The target is a glycosyl hydrolase 108 family protein from Oligoflexus.

Target sequence: MKTFDEIIDFIIDNIEGGYANIPWDKGGETNMGISVRAHPELKGRIKDLTRDEAKEIYWDEYWLPADLPSYPEKARLVVFDGAIHHPRDNPLIVQEALNLIGFNVKKDGIVGPITKSALQRLQKKDQLRFVSAYCRMRHEFLRTRRDYPKARNSWDNRVYLTCAAS

Starting nanobody, numbered sequentially along the chain: EVQLLESGGGEVQPGGSLRLSCAASGFTFSSYMMSWYRQAPGKQREWVSHIYTRGSAFYAESVKGRFTISRDNAKNTLYLQMSSLRAEDTAVYYCARVDAFGGIETFVWGQGTLVTVKP

This is the structural model for those sequences.
Amino acid sequence: MKTFDEIIDFIIDNIEGGYANIPWDKGGETNMGISVRAHPELKGRIKDLTRDEAKEIYWDEYWLPADLPSYPEKARLVVFDGAIHHPRDNPLIVQEALNLIGFNVKKDGIVGPITKSALQRLQKKDQLRFVSAYCRMRHEFLRTRRDYPKARNSWDNRVYLTCAAS
Amino acid sequence: EVQLLESGGGEVQPGGSLRLSCAASGFTFSSYMMSWYRQAPGKQREWVSHIYTRGSAFYAESVKGRFTISRDNAKNTLYLQMSSLRAEDTAVYYCARVDAFGGIETFVWGQGTLVTVKP
Repeated sequence: MKTFDEIIDFIIDNIEGGYANIPWDKGGETNMGISVRAHPELKGRIKDLTRDEAKEIYWDEYWLPADLPSYPEKARLVVFDGAIHHPRDNPLIVQEALNLIGFNVKKDGIVGPITKSALQRLQKKDQLRFVSAYCRMRHEFLRTRRDYPKARNSWDNRVYLTCAAS
Repeated sequence: EVQLLESGGGEVQPGGSLRLSCAASGFTFSSYMMSWYRQAPGKQREWVSHIYTRGSAFYAESVKGRFTISRDNAKNTLYLQMSSLRAEDTAVYYCARVDAFGGIETFVWGQGTLVTVKP
């Protein structure tokens, strides 16, 4: 999977799912992973949110800000799913993965020019090593979260599905 | 330097129409989602409309069906077509570039353009 459209369709179809309204869930109503809590302007409309509208939200609020086009194509699915799930921690996970496979970038939590240069220097065979390292570091990060014991099945599933599909 | 310059405000009769423009410079306009906000005297700034980079548009309930947001990426310009204007639409209207990531929104604001709906 290489393009935004291919990647977001995979995530919606296999990770986020359709409409849900779980009364005890803090997020409230969701559809395709888009919540009323994060988007109060969609209150009363979330059940009828179209796939195209959801994809525009993901493009503008996750794909572009996380600069996914600057990543090697093989890494885009796993990195993008991480940007959706843990946007603030995702840069550090990327940097840890680069260093695990032999780079030496500063782990400052900012994907800046030095980190982007390291990503651009990945050769084709090293892109698979990066994906594996990213998924390992992501899983280690998630296992430290307070909610991991109750979210384990969901969070492990999204890590493994996105890694396998890359 | 990011700059947003609104224009097209003025006085209009109830039921009348106005078209607001926002000229953008200093950034890649086509890569950013944009909004209109408004602020009536003595009130908080309130959201009016939002348009994503691919053109999906959303509206506050108070303006739905009367206002149309649009963008022209070739001209780096955001528009708000207002129709069926009412006294409660009187406000300073602000163009905004919206940066959203991880549930945190930040804004670059224009200077505003005044819309007055008169009896």

All structures and changes in binding described here are computed predictions, not measurements.

If we introduce T53H and R54Y into the starting nanobody, our first template, we see much looser predicted binding. In the template's CDR2, T53 hydrogen-bonds to target D60, while R54 lies against target E56 and W59. The new design cannot be placed reliably on the target, so its contacts are unknown, and either edit could be responsible.

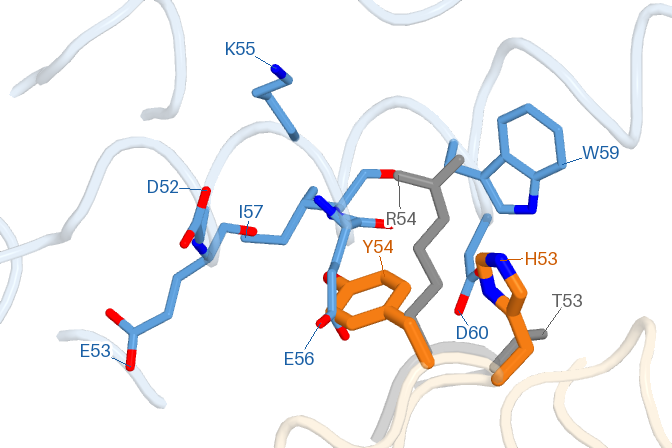
T53H and R54Y overlaid on the template's pose near target E56, W59 and D60, with old side chains gray, new ones orange and target residues blue. Only one of the repeated predictions is pictured each time, with dashes for its possible hydrogen bonds; some don't hold up in repeat predictions, and the text doesn't count them.

R54Y alone is predicted to reduce affinity. This design also lacks a dependable pose, but the edit removes a positive charge beside target E56, which may explain the cost. The loss is smaller than with both edits, suggesting that histidine at binder position 53 does harm of its own.

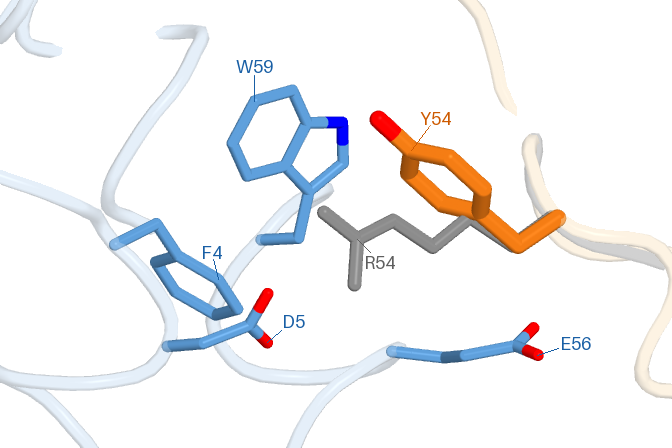
R54Y overlaid on the template's pose, near target E56 and W59.

The predicted binding outcome for I104L, compared with the template, is a large loss. I104, in CDR3, rests against target R88, whereas the leucine design has no clear placement. Shifting a side-chain branch preserves size and hydrophobicity, and the known contact does not explain so large an effect.

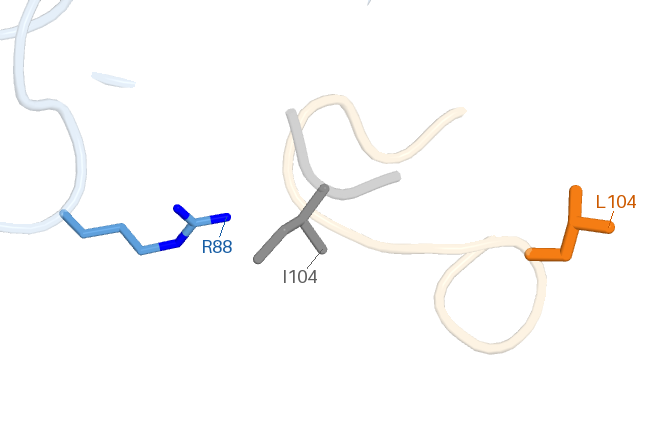
I104L overlaid on the template's pose beside target R88.

If we introduce E105R, the prediction is much tighter binding. The CDR3 glutamate has no lasting contact with the target, but arginine forms salt bridges with target E41 and E61 and a hydrogen bond to the backbone of target A38. Reversing the charge probably turns repulsion from these acids into attraction. Elsewhere, binder Y52 switches its hydrogen bond from target E61 to E41, and binder R54 gains a salt bridge with target E56. This design becomes the template.

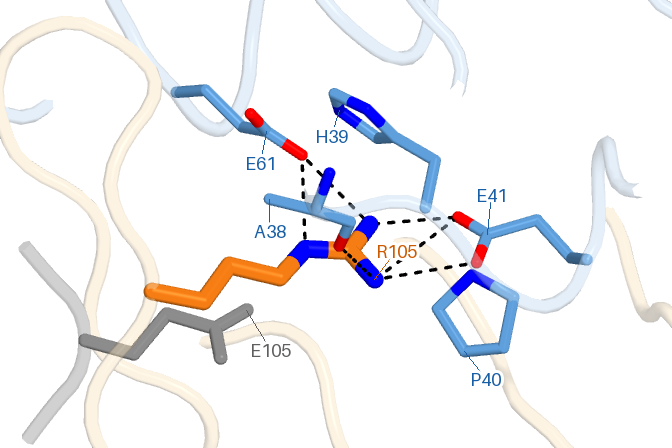
E105R with target A38, E41 and E61.

For the binder in complex with the target, M33K with G102I is expected to reduce affinity sharply. M33, in CDR1, contacts target E61, and G102, in CDR3, grazes target E61, Y62 and P87. No trustworthy pose emerges after the edits. Isoleucine may crowd the loop or restrict its backbone, but its effect cannot be separated from that of lysine.

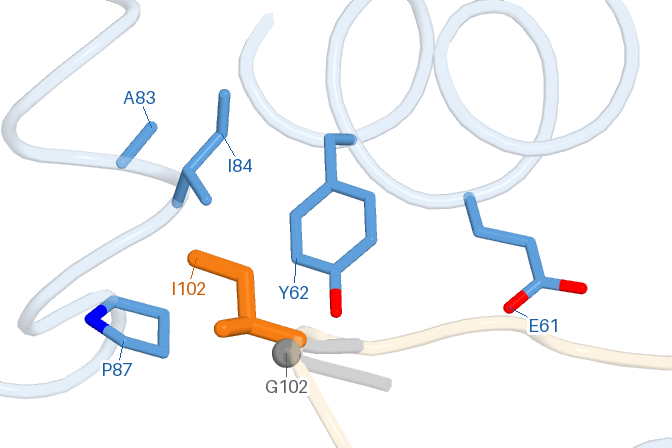
G102I overlaid on the template's pose among target E61, Y62 and P87.

With the template as the point of comparison, the computed outcome for R105Q is a loss of binding. Glutamine only brushes target H39, E41 and E61, giving up the salt bridges and the hydrogen bond to target A38. A long polar side chain appears to be insufficient here without the positive charge.

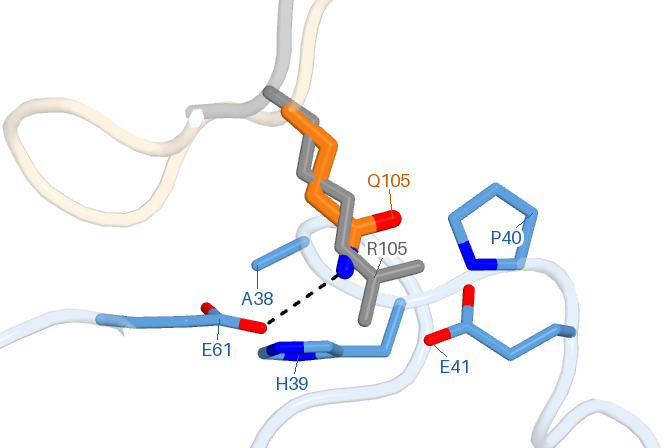
R105Q with target A38, H39, E41 and E61.

If we make H50W and S56D together, modelled binding becomes much looser. Tryptophan makes fuller contact with target E41 than histidine does, but binder Y52 and F58 lose their interactions with that residue. Aspartate gives up the hydrogen bonds between binder S56 and target E56 and sets one negative charge beside another. Both repulsion and the added bulk could contribute.

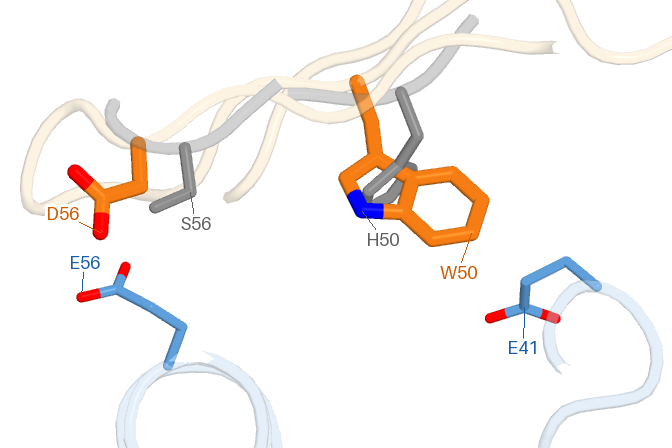
H50W and S56D with target E41 and E56.

G103R is predicted to be a roughly affinity-neutral change. The glycine makes a backbone hydrogen bond to target Y62, whereas arginine merely skims target A38, Y62 and I84. The added charge finds no acidic partner, which may be why it brings no benefit. The template keeps G103.

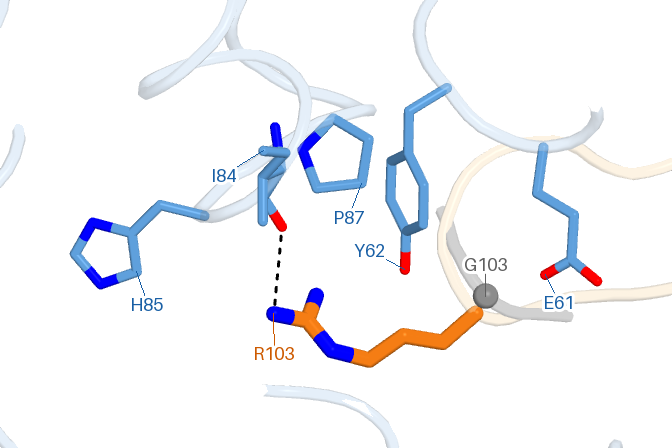
G103R near target E61, Y62 and I84.

The expected binding outcome for G55A with R105N is a large loss against the template. Binder G55 has only a glancing contact with target E56, while R105 bridges target E41 and E61. The new design's placement is uncertain. Losing the arginine's charge is a plausible cause, as with R105Q, although alanine may also strain CDR2.

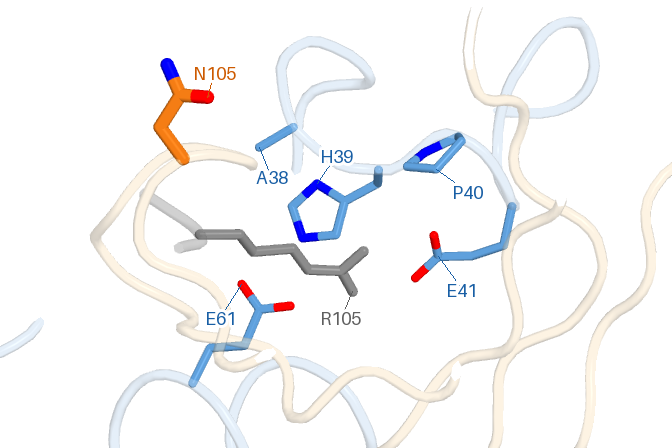
R105N overlaid on the template's pose near target A38, E41 and E61.

If we introduce S31F and F101W, predicted binding holds about steady. Binder position 31 scarcely reaches target L64 with either side chain. At binder position 101, phenylalanine lies against target P87 and R88, and tryptophan retains the R88 contact. The larger side chains offer no evident advantage together, and neither is carried forward.

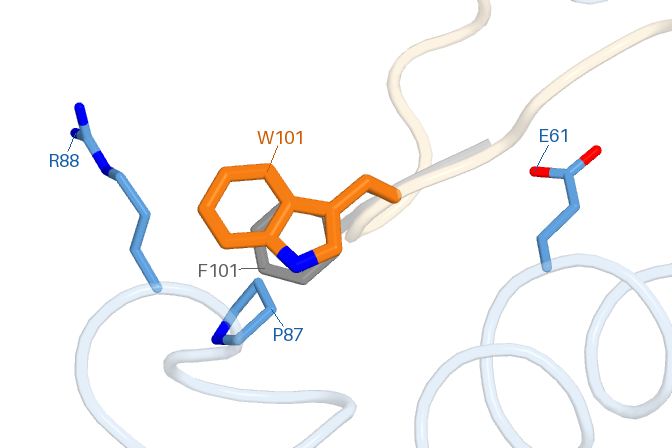
F101W with target E61, P87 and R88.

In the modelled complex, R54P is an affinity-reducing edit. Arginine forms a salt bridge with target E56 and leans on target W59, while proline keeps only a packing contact with E56. The loss of charge and reach probably matters, and proline may also constrain the loop.

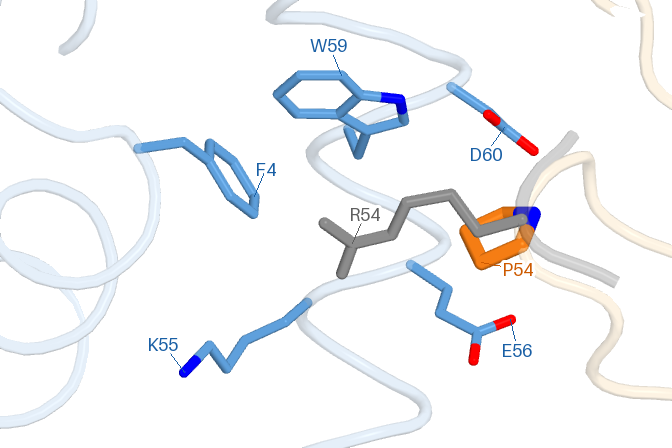
R54P with target E56, W59 and D60.

Relative to the template, the predicted outcome for R54L with G102A is a loss of binding. Leucine contacts target E56 and makes a backbone hydrogen bond to it, but the salt bridge and the contact with target W59 disappear. Alanine reaches target R88, while binder R105 loses its hydrogen bond to target A38. The result agrees with the other replacements of R54, though it isolates neither edit.

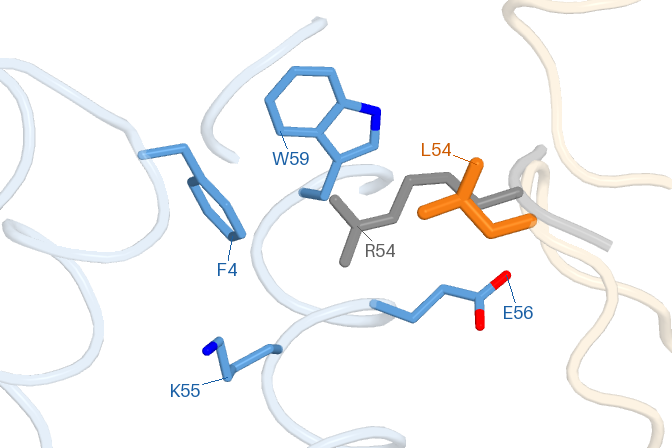
R54L with target E56 and W59.

If we introduce F58K and I104R, we see tighter predicted binding. Binder F58 sits against target E41 and E53, and lysine forms a salt bridge with E53, though it also approaches the positive target R45. Binder I104 has no persistent contact in this template, and arginine there lies near another positive residue, target R88. Meanwhile, binder G102 gains a backbone hydrogen bond with target E61, and binder S56 loses its hydrogen bonds to target E56. The gains apparently outweigh the costs, and both edits enter the template.

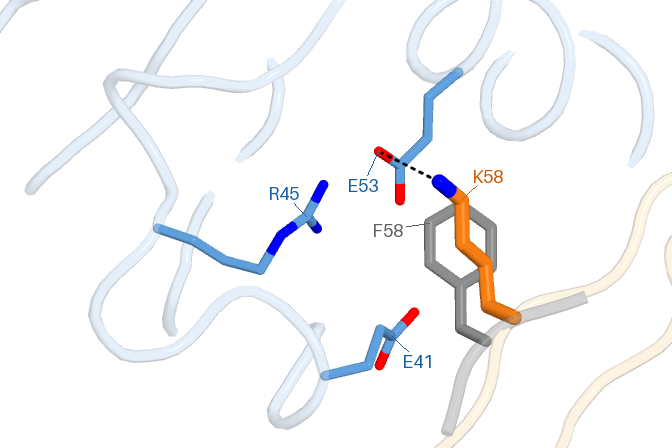
F58K with target E41, R45 and E53.

The design carrying T53E and K58R is computed to have greatly reduced affinity. In the template, T53 hydrogen-bonds to target W59 and D60, and K58 pairs with target E53. The edited binder cannot be positioned with confidence. Glutamate beside target D60 would probably be repelled, and the earlier T53H result also suggests that threonine suits this site, but K58R may share the blame.

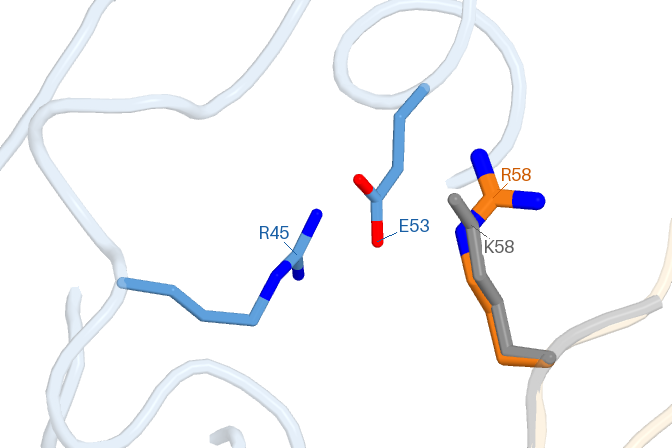
K58R overlaid on the template's pose near target R45 and E53.

The predicted binding outcome for S56G with K58Y, set against the template, is a gain. Binder S56 is only in light contact with target E56, and glycine restores a backbone hydrogen bond to it. Tyrosine exchanges lysine's salt bridge with target E53 for a hydrogen bond, rests against target E41 and removes the like charge near target R45. These changes may together offset the lost salt bridge between binder R54 and target E56. Both edits are carried forward.

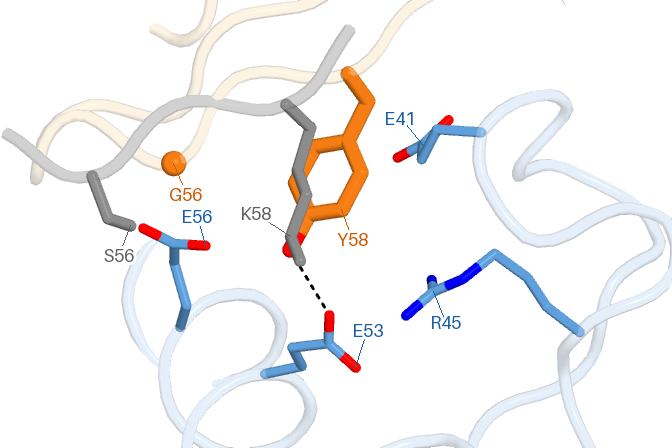
S56G and K58Y with target E41, R45, E53 and E56.

If we introduce M33I and G56L, modelled binding tightens. Isoleucine keeps methionine's contact with target D60 but not with E61. Leucine preserves the backbone hydrogen bond to target E56 and adds packing against target E53 and E56, plausibly along their hydrocarbon portions. Binder H50 now hydrogen-bonds to target E41, and binder Y52 moves its hydrogen bond back to target E61. Neither edit can be credited alone, and the pair joins the template.

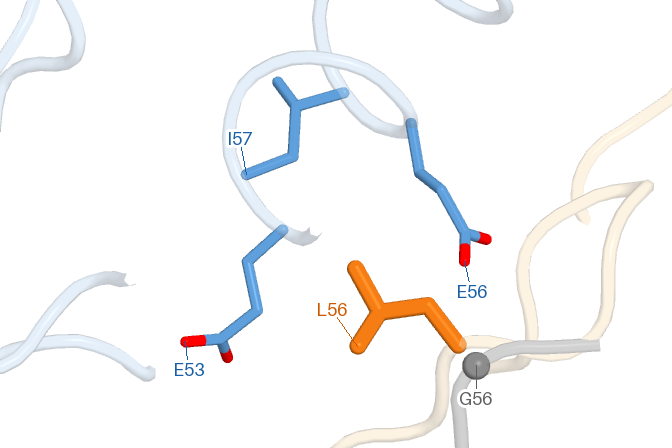
G56L with target E53, E56 and I57.

For the binder in complex with the target, L56T with F101L is predicted to lower affinity. Threonine hydrogen-bonds to target E56 but gives up leucine's packing against target E53 and E56. Binder F101 nestles against target Y62, P65, A66 and P87, whereas leucine only grazes target E61, P65 and P87. Reduced packing at either site could explain the loss, and the template is unchanged.

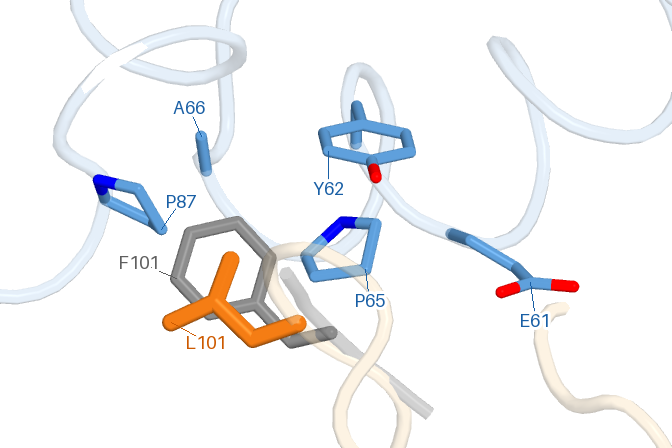
F101L with target Y62, P65, A66 and P87.

The best design of the series therefore differs from the starting nanobody by M33I, S56L, F58Y, I104R and E105R. It is predicted to bind much better than the start, and its interface is modelled with confidence.

Final sequence: EVQLLESGGGEVQPGGSLRLSCAASGFTFSSYIMSWYRQAPGKQREWVSHIYTRGLAYYAESVKGRFTISRDNAKNTLYLQMSSLRAEDTAVYYCARVDAFGGRRTFVWGQGTLVTVKP

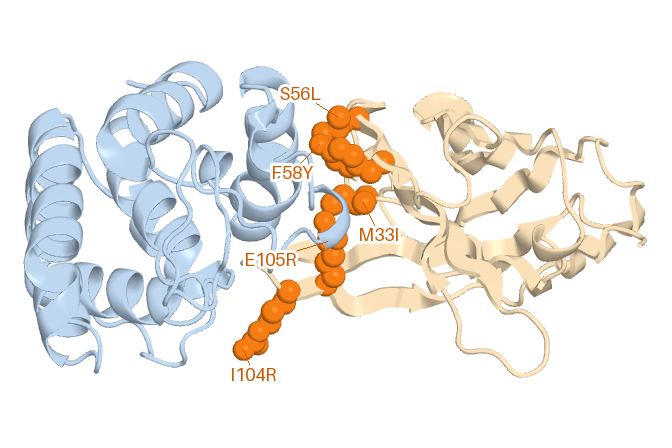
The whole final complex, with the target pale blue, the binder pale orange and the side chains that differ from the start as orange spheres.

Against this largely helical, acidic surface, the predictions favor positive charge where it can reach a partner. The clearest case is arginine at binder position 105, which bridges target E41 and E61. Arginine at binder position 103 makes little difference, and its benefit at 104 is unresolved because that edit is never tested alone.

In CDR2, the predictions favor keeping threonine at 53 to hydrogen-bond with target D60, and arginine at 54 to lie along target W59. The best design adds leucine at 56 against target E53 and E56 and tyrosine at 58 between target E41 and E53, with isoleucine at 33 in CDR1, although each comes from a paired edit. Binder H50 and Y52 supply hydrogen bonds to target E41 and E61, and an aromatic ring at binder position 101 appears to suit the patch around target P87.

The predictions argue against removing the binder's arginines at 54 or 105, and against leucine at 104. With less certainty, since the edits come in pairs, they also discourage acids at binder positions 53 and 56, where they face target acids, and replacing the binder's glycine at 102.